Mutating an antibody Fv against a bacterial TIGR03643 family protein

A tryptophan, the only one in the target, sits on a helix in the site this antibody Fv faces. The target is a bacterial TIGR03643 family protein, and the site spans helices and loops with both hydrophobic and charged side chains. All structures and binding effects here come from computation, not experiment.

Target sequence: MKHPVLDPASVGEIIEMALSDHDSFAAIKNLHGLGPDAVKTLMRQNLKTGSYRAWRRRVRAFSDRREVYK

Starting Fv: VH: QVQLVQSGAEVKKPGSSVKVSCKASGYTFNDYIISWVRQAPGQGLEWIGGIVIGYDYTNYNAKFQGRVTITVDKSTTTAYMELSSLRSEDTAVYFCARLAPRSGERGFDVWGQGTTVTVSS VL: DIQMTQSPSSLSASVGDRVTITCKASQSVTDRLAWYQQKPGKAPKFLIYAASGRASGVPDRFSGSGSGTDFTLTISSLQPEDFATYFCQQYRRSPRTFGQGTKLEIK

Predicted starting complex, target first:
């Protein structure tokens, strides 16, 4: 799946939102136009492997307990 | 309750470095973003960068890239900003600030008291 | 970088007046705009998020409006404690940028 071409100036803000426990994937899509798979790809490309894995675990764990988390 | 307390004023010579600390209390430090903002005398505010503490992810203003390092010590709930190769135009009050946690509210909701850094020969 | 330009740079007003401060972005920031109040020698205080939302504890005489490039902060009935400098800040794109400030003085 191709994601939209990102303005480099938006990348830092998108990553900050994705790493937040308080910003849903829907919020990121509404503001920046990226769906969850494109966000996951961006995160893998920009985080160290350990941080990416920790992020993926936290997203998975919290989404099981919250209707609107990510 | 929620509080950010910064280290004291610094007087530095051009070419040196400064490291400002920002001690957080009253909330879960690892769940937030700490950012650094400066204000030169009689001037507006300038965003330096920030760190997503739980993931050690830093986002810097390109203007400062290569001269600034933002770090944290999670055990003391303290953030640090180090600015190197100081020039007279780096004379400013340096603030740490917490990014508000709620979706859509990504302003700086809690600020440190500020640390005056003076760069003079 | 997105430049934020405030108008006016300063103004004088009396207690009870309705005051309007504007902020213009060099490109669209959607509604990703915050307002801060800063008193001399103090850190800024968070007033408005998302162009129009009031932060916790902010009196309802403060309101924000706008979207895209043109934004307004309104104080509906000026109080003595509102003497301060006001800054807008966009958070749509990195780096986050602030307006140059509007100094509000009491006549």
């Amino acid at each position: 799946m191709k994601h939209p071409v990102l303005d480099p100036a938006s990348v830092g803000e998108i990553i900050e939102m994705a790493l937040s426990d308080h910003d849903s994937f829907a919020a990121i899509k509404n503001l920046h136009g990226l769906g969850p798979d494109a966000v996951k790809t961006l995160m893998r490309q920009n985080l160290k492997t350990g941080s990416y894995r920790a992020w993926r675990r936290r997203v998975r764990a919290f989404s099981d307990r919250r209707e609107v988390y990510k | 309750q929620v509080q950010l307390v910064q280290s004291g004023a610094e007087v530095k010579k051009p070419g040196s470095s400064v490291k400002v600390s920002c001690k957080a209390s009253g909330y879960t430090f690892n769940d937030y973003i700490i950012s650094w903002v400066r204000q030169a005398p009689g001037q507006g505010l300038e965003w330096i960068g920030g760190i997503v503490i739980g993931y050690d992810y830093t986002n810097y203003n390109a203007k400062f890239q290569g001269r600034v390092t933002i770090t944290v010590d999670k055990s003391t709930t303290t953030a640090y900003m180090e600015l190197s190769s100081l020039r007279s135009e780096d004379t400013a009050v340096y603030f740490c600030a917490r990014l508000a946690p709620r979706s859509g509210e990504r302003g700086f909701d809690v600020w440190g008291q500020g640390t005056t850094v003076t760069v003079s020969s | 970088d997105i430049q934020m330009t405030q108008s006016p740079s300063s103004l004088s007003a009396s207690v009870g007046d309705r005051v309007t401060i504007t902020c213009k972005a060099s490109q669209s920031v959607t509604d990703r705009l915050a307002w801060y109040q800063q008193k001399p020698g103090k850190a800024p205080k968070f007033l408005i998020y998302a162009a129009s939302g009031r932060a916790s504890g902010v009196p309802d005489r403060f309101s924000g409006s706008g979207s895209g490039t043109d934004f307004t902060l309104t104080i509906s009935s000026l109080q003595p404690e509102d003497f301060a400098t006001y800054f807008c800040q966009q958070y749509r794109r990195s780096p986050r940028t602030f307006g140059q400030g509007t100094k509000l003085e009491i006549k």

Numbering runs sequentially along each chain. Antibody residues are marked heavy or light, and unmarked residues belong to the target. At the start, heavy Tyr55 rests on Leu19, Ala54 and Trp55, while heavy Arg106 forms salt bridges with Glu13, Glu16 and Asp23. Each mutant is built from, and compared with, the best design so far, called the incumbent.

1. The interface after heavy Gly54Glu + light Arg32Ser + light Arg93Ser is predicted to be far more stable. In CDR-H2, a glycine with no steady contact becomes a glutamate that forms a salt bridge with Arg58. Light Ser32 in CDR-L1 only grazes Leu31, where the arginine packed, and light position 93 in CDR-L3 trades a salt bridge with Asp7 for packing on Ala9. Elsewhere, heavy Tyr32 gains contact with His22, heavy Tyr55 gains Arg58 but loses Ser51, and heavy Ser103 shifts its hydrogen bond from Asp23 to Ser24. No single mutation can take the credit, and all three carry forward.

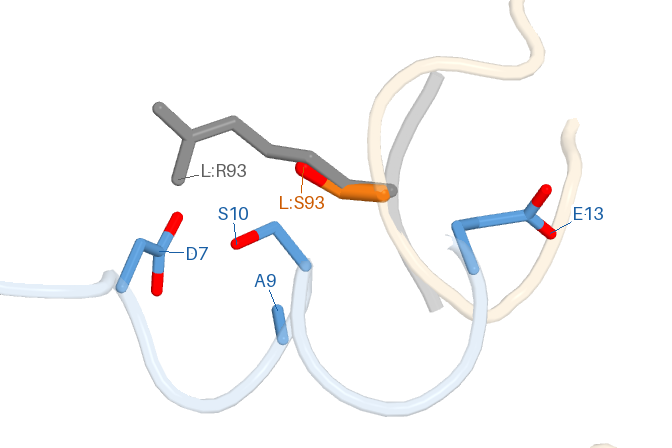
Light Arg93Ser is shown with the old side chain gray, the new one orange, and target Asp7, Ala9, Ser10 and Glu13 blue. Here and below, any dashes link polar atoms that lie close in one sampled model; the text follows the consensus of the predictions, so the two can differ.

2. Incorporating heavy Asp31Arg is predicted to boost affinity. This CDR-H1 aspartate pairs with Arg58 but lies near the like charge of Asp21. Arginine instead forms a salt bridge with Asp21 and adds a backbone hydrogen bond to His22. These gains apparently outweigh its closeness to positive Arg58 and Arg66, and the mutant becomes the incumbent.

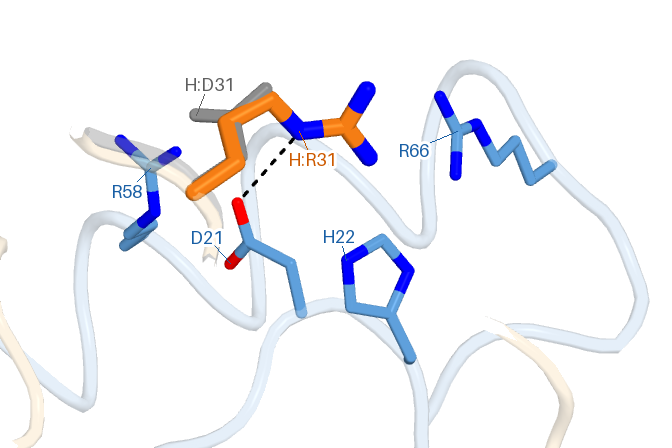
Heavy Asp31Arg is shown with target Asp21, His22, Arg58 and Arg66.

3. Heavy Asn59Glu is expected to weaken binding. The CDR-H2 asparagine hydrogen-bonds to Glu16, whereas glutamate merely rests on Gly12. Losing a donor and adding negative charge near Glu16 probably costs more than a new salt bridge from light Arg96 to Glu16 returns. The incumbent stays.

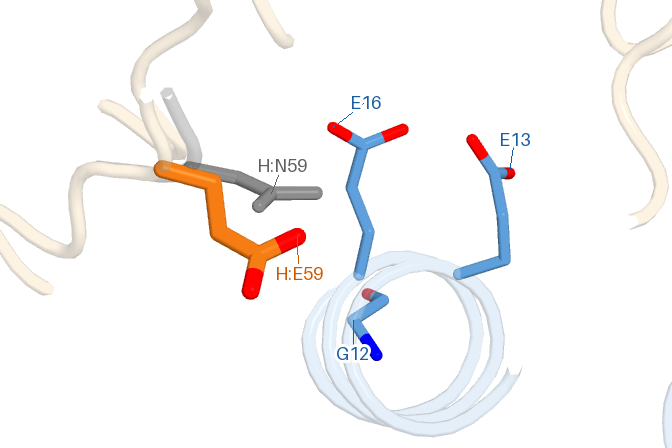
Heavy Asn59Glu is shown with target Gly12, Glu13 and Glu16.

4. Modelled binding under heavy Arg31Asp + heavy Val52Ile + heavy Pro101Leu is severely impaired. The original residues pair with Asp21, pack against Glu16 and Leu19, and lean on His22, respectively. The mutant cannot be placed reliably, so its contacts are unknown. Undoing the gain at heavy position 31 probably contributes, and the mutations are dropped.

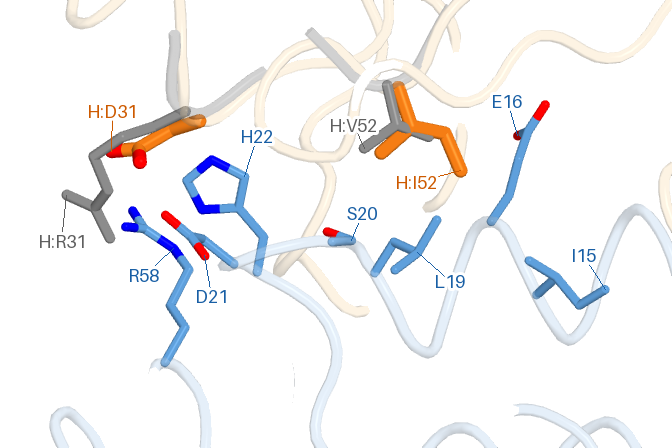
Heavy Arg31Asp + heavy Val52Ile are laid onto the incumbent's pose, with target Glu16, Leu19, Asp21 and Arg58.

5. The likely effect of heavy Arg106Glu is that computed binding gets much weaker. This CDR-H3 arginine bridges Glu13, Glu16 and Asp23 and lies against Met17. No dependable pose emerges with glutamate, which the acidic cluster would presumably repel. The arginine stays.

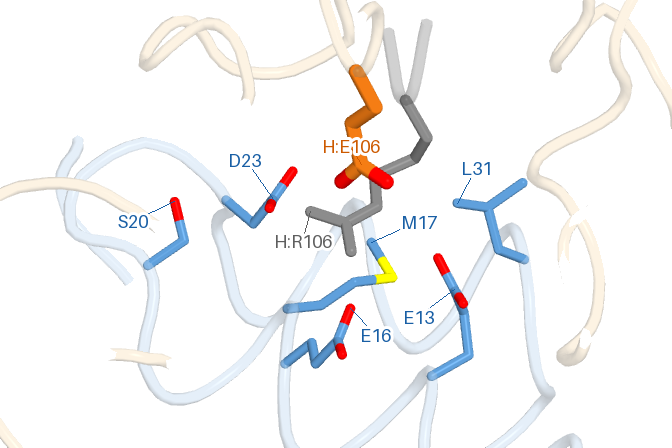
Heavy Arg106Glu is shown with target Glu13, Glu16, Met17 and Asp23.

6. The predicted effect of heavy Gly104Asn + heavy Arg106Leu + light Ser93Trp on binding, judged against the incumbent, is a large reduction. Beforehand, heavy Gly104 makes a backbone hydrogen bond to Asp23 and light Ser93 touches Ala9. The new arrangement is uncertain. Leucine cannot keep the arginine's salt bridges, though any of the three mutations may contribute, and none is kept.

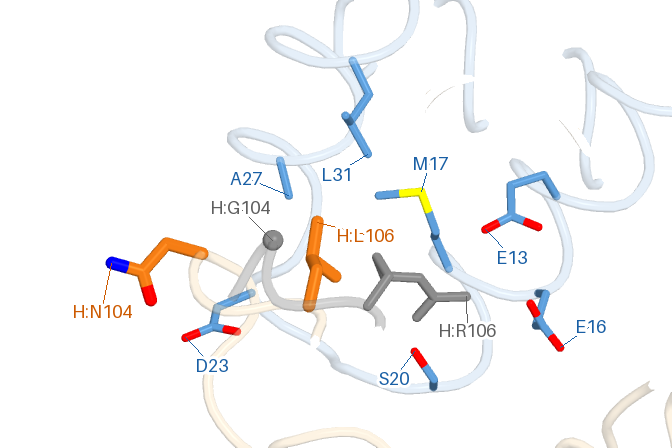
Heavy Gly104Asn + heavy Arg106Leu are shown with target Glu13, Glu16 and Asp23.

7. The modelled interface after heavy Arg102Lys + heavy Gly104Asp + light Ser93Phe is far less stable. Heavy Asp104 loses the backbone bond to Asp23. Heavy Lys102 brushes only His22, where arginine also brushed Asp23, and light Phe93 leaves Ala9 to graze Ser10. Heavy Glu54 and heavy Tyr55 also let go of Arg58, suggesting that the disturbance spreads. The incumbent stands.

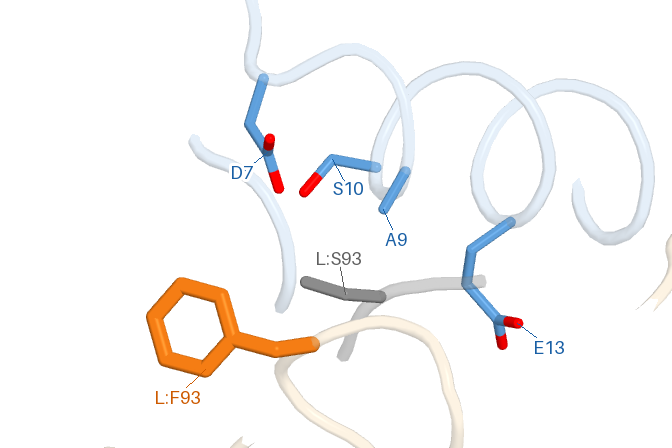
Light Ser93Phe is shown with target Asp7, Ala9 and Ser10.

8. Incorporating heavy Tyr55Ile is predicted to reduce affinity sharply. The tyrosine lies against Leu19, Trp55 and Arg58, and the mutant has no trustworthy pose. A shorter, branched side chain probably cannot cover this patch as a flat ring does, so tyrosine stays.

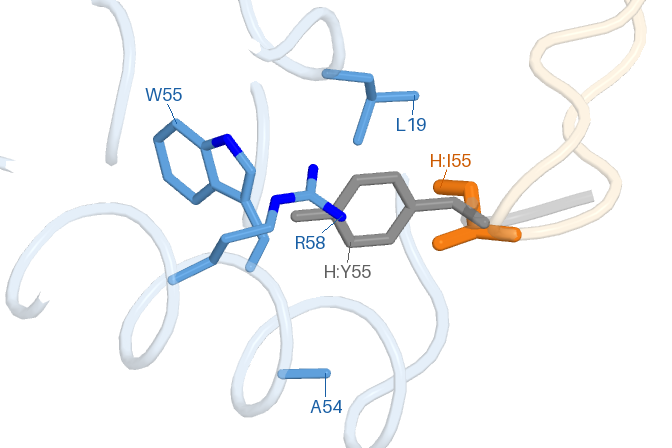
Heavy Tyr55Ile is shown with target Leu19, Trp55 and Arg58.

9. Heavy Arg106Lys is expected to weaken binding greatly. The positive charge survives, yet the complex cannot be modelled with confidence. Arginine's broad guanidinium group can donate hydrogen bonds in several directions, which may let it serve Glu13, Glu16 and Asp23 as lysine's amine cannot. The mutation is discarded.

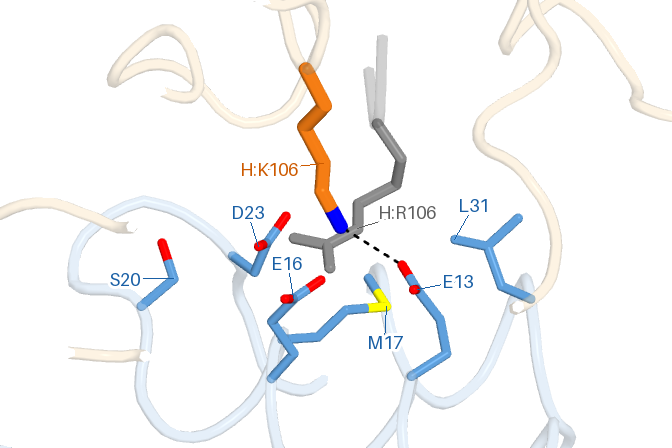
Heavy Arg106Lys is shown with target Glu13, Glu16 and Asp23.

10. Computed binding under heavy Tyr57Val + heavy Arg102Thr + heavy Arg106Tyr is severely impaired. In the incumbent, heavy Tyr57 covers hydrophobic Ile15, Leu19 and Leu47, while heavy Arg102 hardly meets the target. The mutant's placement is unresolved. Losing heavy Arg106 could be explanation enough, so little is learned about the other positions, and the incumbent remains.

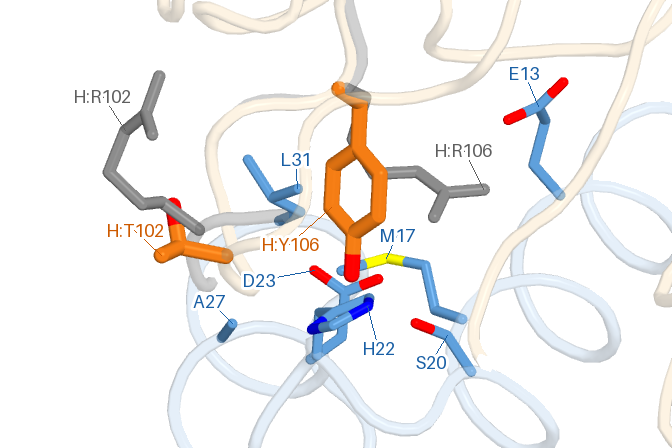
Heavy Arg102Thr + heavy Arg106Tyr are laid onto the incumbent's pose, with target Glu13, His22 and Asp23.

11. The likely effect of heavy Arg31Tyr + heavy Val52Ser + heavy Tyr57Trp is that modelled binding gets weaker. Heavy Tyr31 rests on Arg58, giving up Asp21 and His22, and heavy Ser52 retains only a faint touch on Leu19. Heavy Trp57 keeps the tyrosine's partners and adds Gly12 and Glu16. The losses may outweigh that wider contact, but the effects cannot be separated, and none of the three is kept.

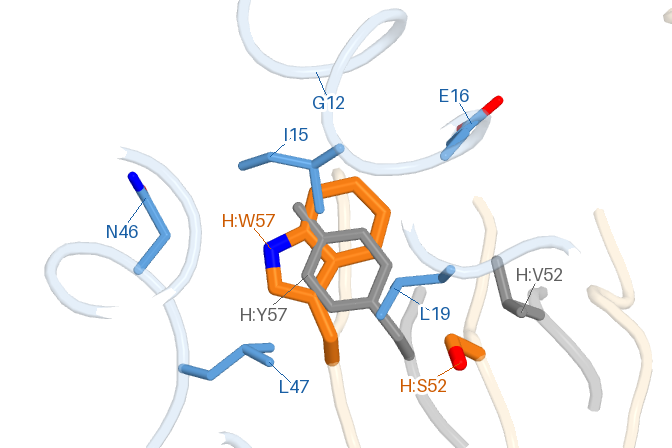
Heavy Val52Ser + heavy Tyr57Trp are shown with target Ile15, Glu16, Leu19 and Leu47.

12. The predicted effect of heavy Ser103Gln on binding is a large reduction. The CDR-H3 serine bonds backbone to backbone with His22 and also hydrogen-bonds to Ser24. Glutamine keeps Ser24 and reaches Ala27, but the His22 bond disappears, along with heavy Gly104's bond to Asp23 and the packing on Arg58. The longer side chain may displace the loop, and serine stays.

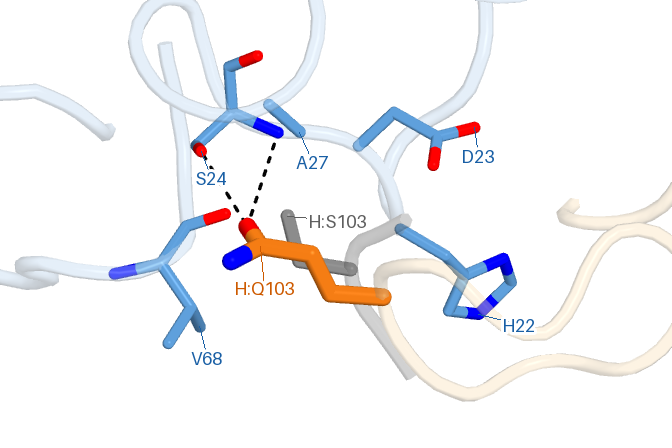
Heavy Ser103Gln is shown with target His22, Asp23, Ser24 and Ala27.

13. The interface after heavy Tyr55Phe is predicted to be less stable. The ring still meets Leu19, Trp55 and Arg58, which may be why it fares better than isoleucine. Heavy Glu54 stops packing against Arg58, but the contacts do not show why the hydroxyl matters. Tyrosine is retained.

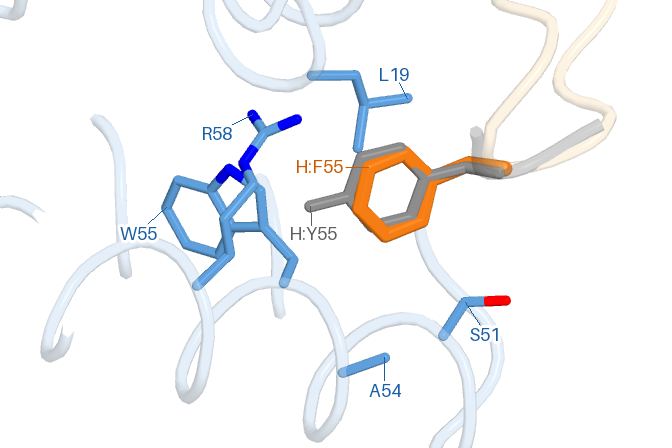
Heavy Tyr55Phe is shown with target Leu19, Ser51, Trp55 and Arg58.

14. Incorporating heavy Pro101Tyr + light Ser32Ile + light Arg92Glu is expected to reduce affinity greatly. Originally, heavy Pro101 rests on His22, light Ser32 skims Leu31, and light Arg92 packs and hydrogen-bonds with His32. With no reliable structure for the mutant, the cause remains open. The incumbent is unchanged.

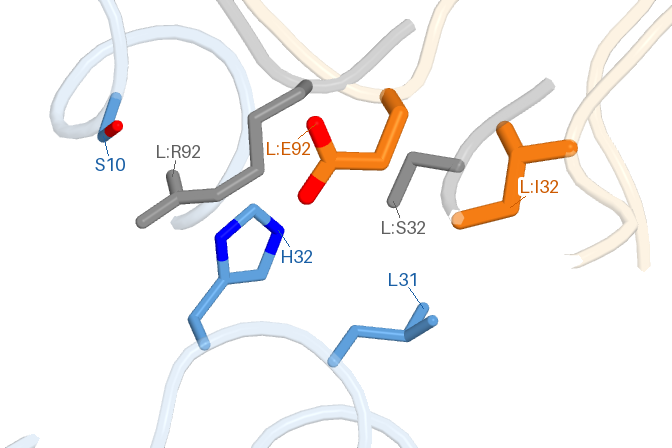
Light Ser32Ile + light Arg92Glu are shown with target Ser10, Leu31 and His32.

15. Heavy Gly104Glu is expected to weaken binding greatly. Glutamate finds no steady partner, the backbone bond to Asp23 goes, and heavy Ser103 loses its bonds to Ser24. Mutants carrying asparagine or aspartate here also fare poorly, so the loop may need glycine's small size and flexibility. Glycine stays.

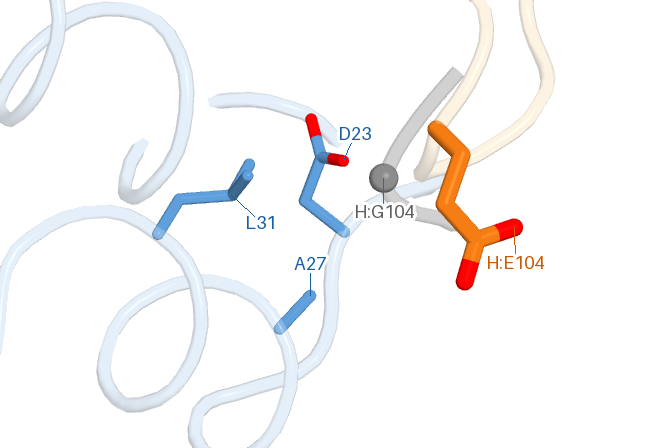
Heavy Gly104Glu is shown with target Asp23, Ala27 and Leu31.

16. Predicted binding under heavy Val52Tyr + heavy Ser103Ala + heavy Arg106His is severely impaired. No credible pose is available, so chemistry can only suggest causes. Tyrosine adds bulk beside Glu16 and Leu19, alanine lacks a hydroxyl for Ser24, and mostly neutral histidine is a poor partner for the acids. The mutant is set aside.

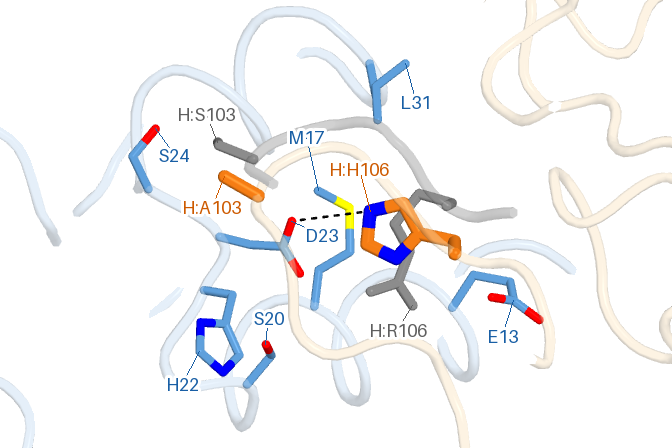
Heavy Ser103Ala + heavy Arg106His are shown with target Glu13, Asp23 and Ser24.

17. The likely effect of heavy Arg102Lys + heavy Arg106His + light Tyr91Phe is that computed binding gets much weaker. Histidine touches Met17 and hydrogen-bonds to Asp23 but makes none of the arginine's salt bridges. Heavy position 102 and light position 91 make only glancing contact before and after, so histidine is the main suspect. Light Arg96 picks up Glu16, while packing on Arg58 is lost. The incumbent stays.

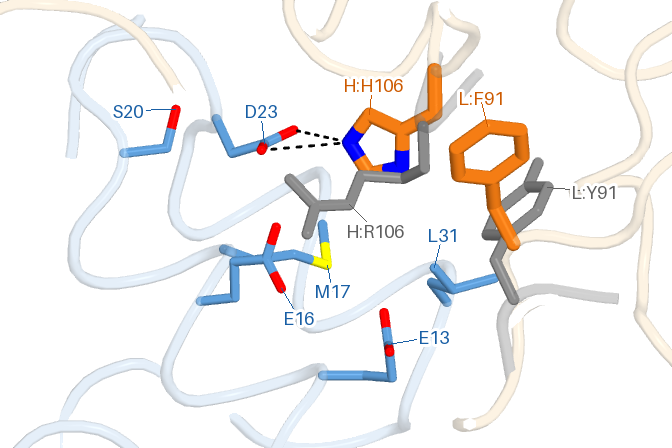
Heavy Arg106His + light Tyr91Phe are shown with target Glu13, Glu16, Met17 and Asp23.

The best design overall is mutant 2, carrying heavy Asp31Arg + heavy Gly54Glu + light Arg32Ser + light Arg93Ser. It is predicted to bind far better than the starting Fv, with moderate confidence in its modelled interface.

Final Fv: VH: QVQLVQSGAEVKKPGSSVKVSCKASGYTFNRYIISWVRQAPGQGLEWIGGIVIEYDYTNYNAKFQGRVTITVDKSTTTAYMELSSLRSEDTAVYFCARLAPRSGERGFDVWGQGTTVTVSS VL: DIQMTQSPSSLSASVGDRVTITCKASQSVTDSLAWYQQKPGKAPKFLIYAASGRASGVPDRFSGSGSGTDFTLTISSLQPEDFATYFCQQYRSSPRTFGQGTKLEIK

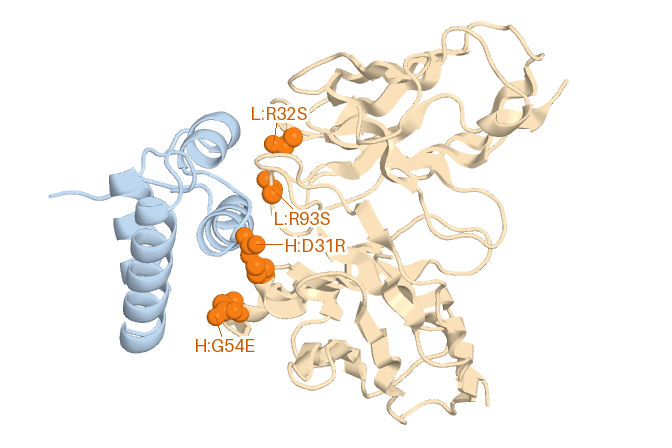
The whole final complex shows the target in pale blue, the Fv in pale orange and the mutated side chains as orange spheres.

The predictions favor a binder that matches this target's charges locally. The clearest preference is arginine at heavy 106, facing Glu13, Glu16 and Asp23, where even lysine falls far short. Arginine at heavy 31 suits Asp21, and neutral asparagine at heavy 59 suits Glu16. Glutamate at heavy 54 complements Arg58, although its benefit is never isolated from the two light-chain serines.

They also favor tyrosine at heavy 55 against Leu19, Trp55 and Arg58, and small residues, heavy Ser103 and heavy Gly104, along the loop from His22 to Ser24. Heavy Val52 and heavy Tyr57 supply hydrophobic packing, and light Arg92, light Ser94 and light Arg96 hold His32, Ala9 and Glu13, though none of these five is tested alone. The changes to avoid are replacing heavy Arg106, putting acids at heavy 59 or 104, enlarging heavy 103 or 104, and removing the ring or hydroxyl of heavy Tyr55.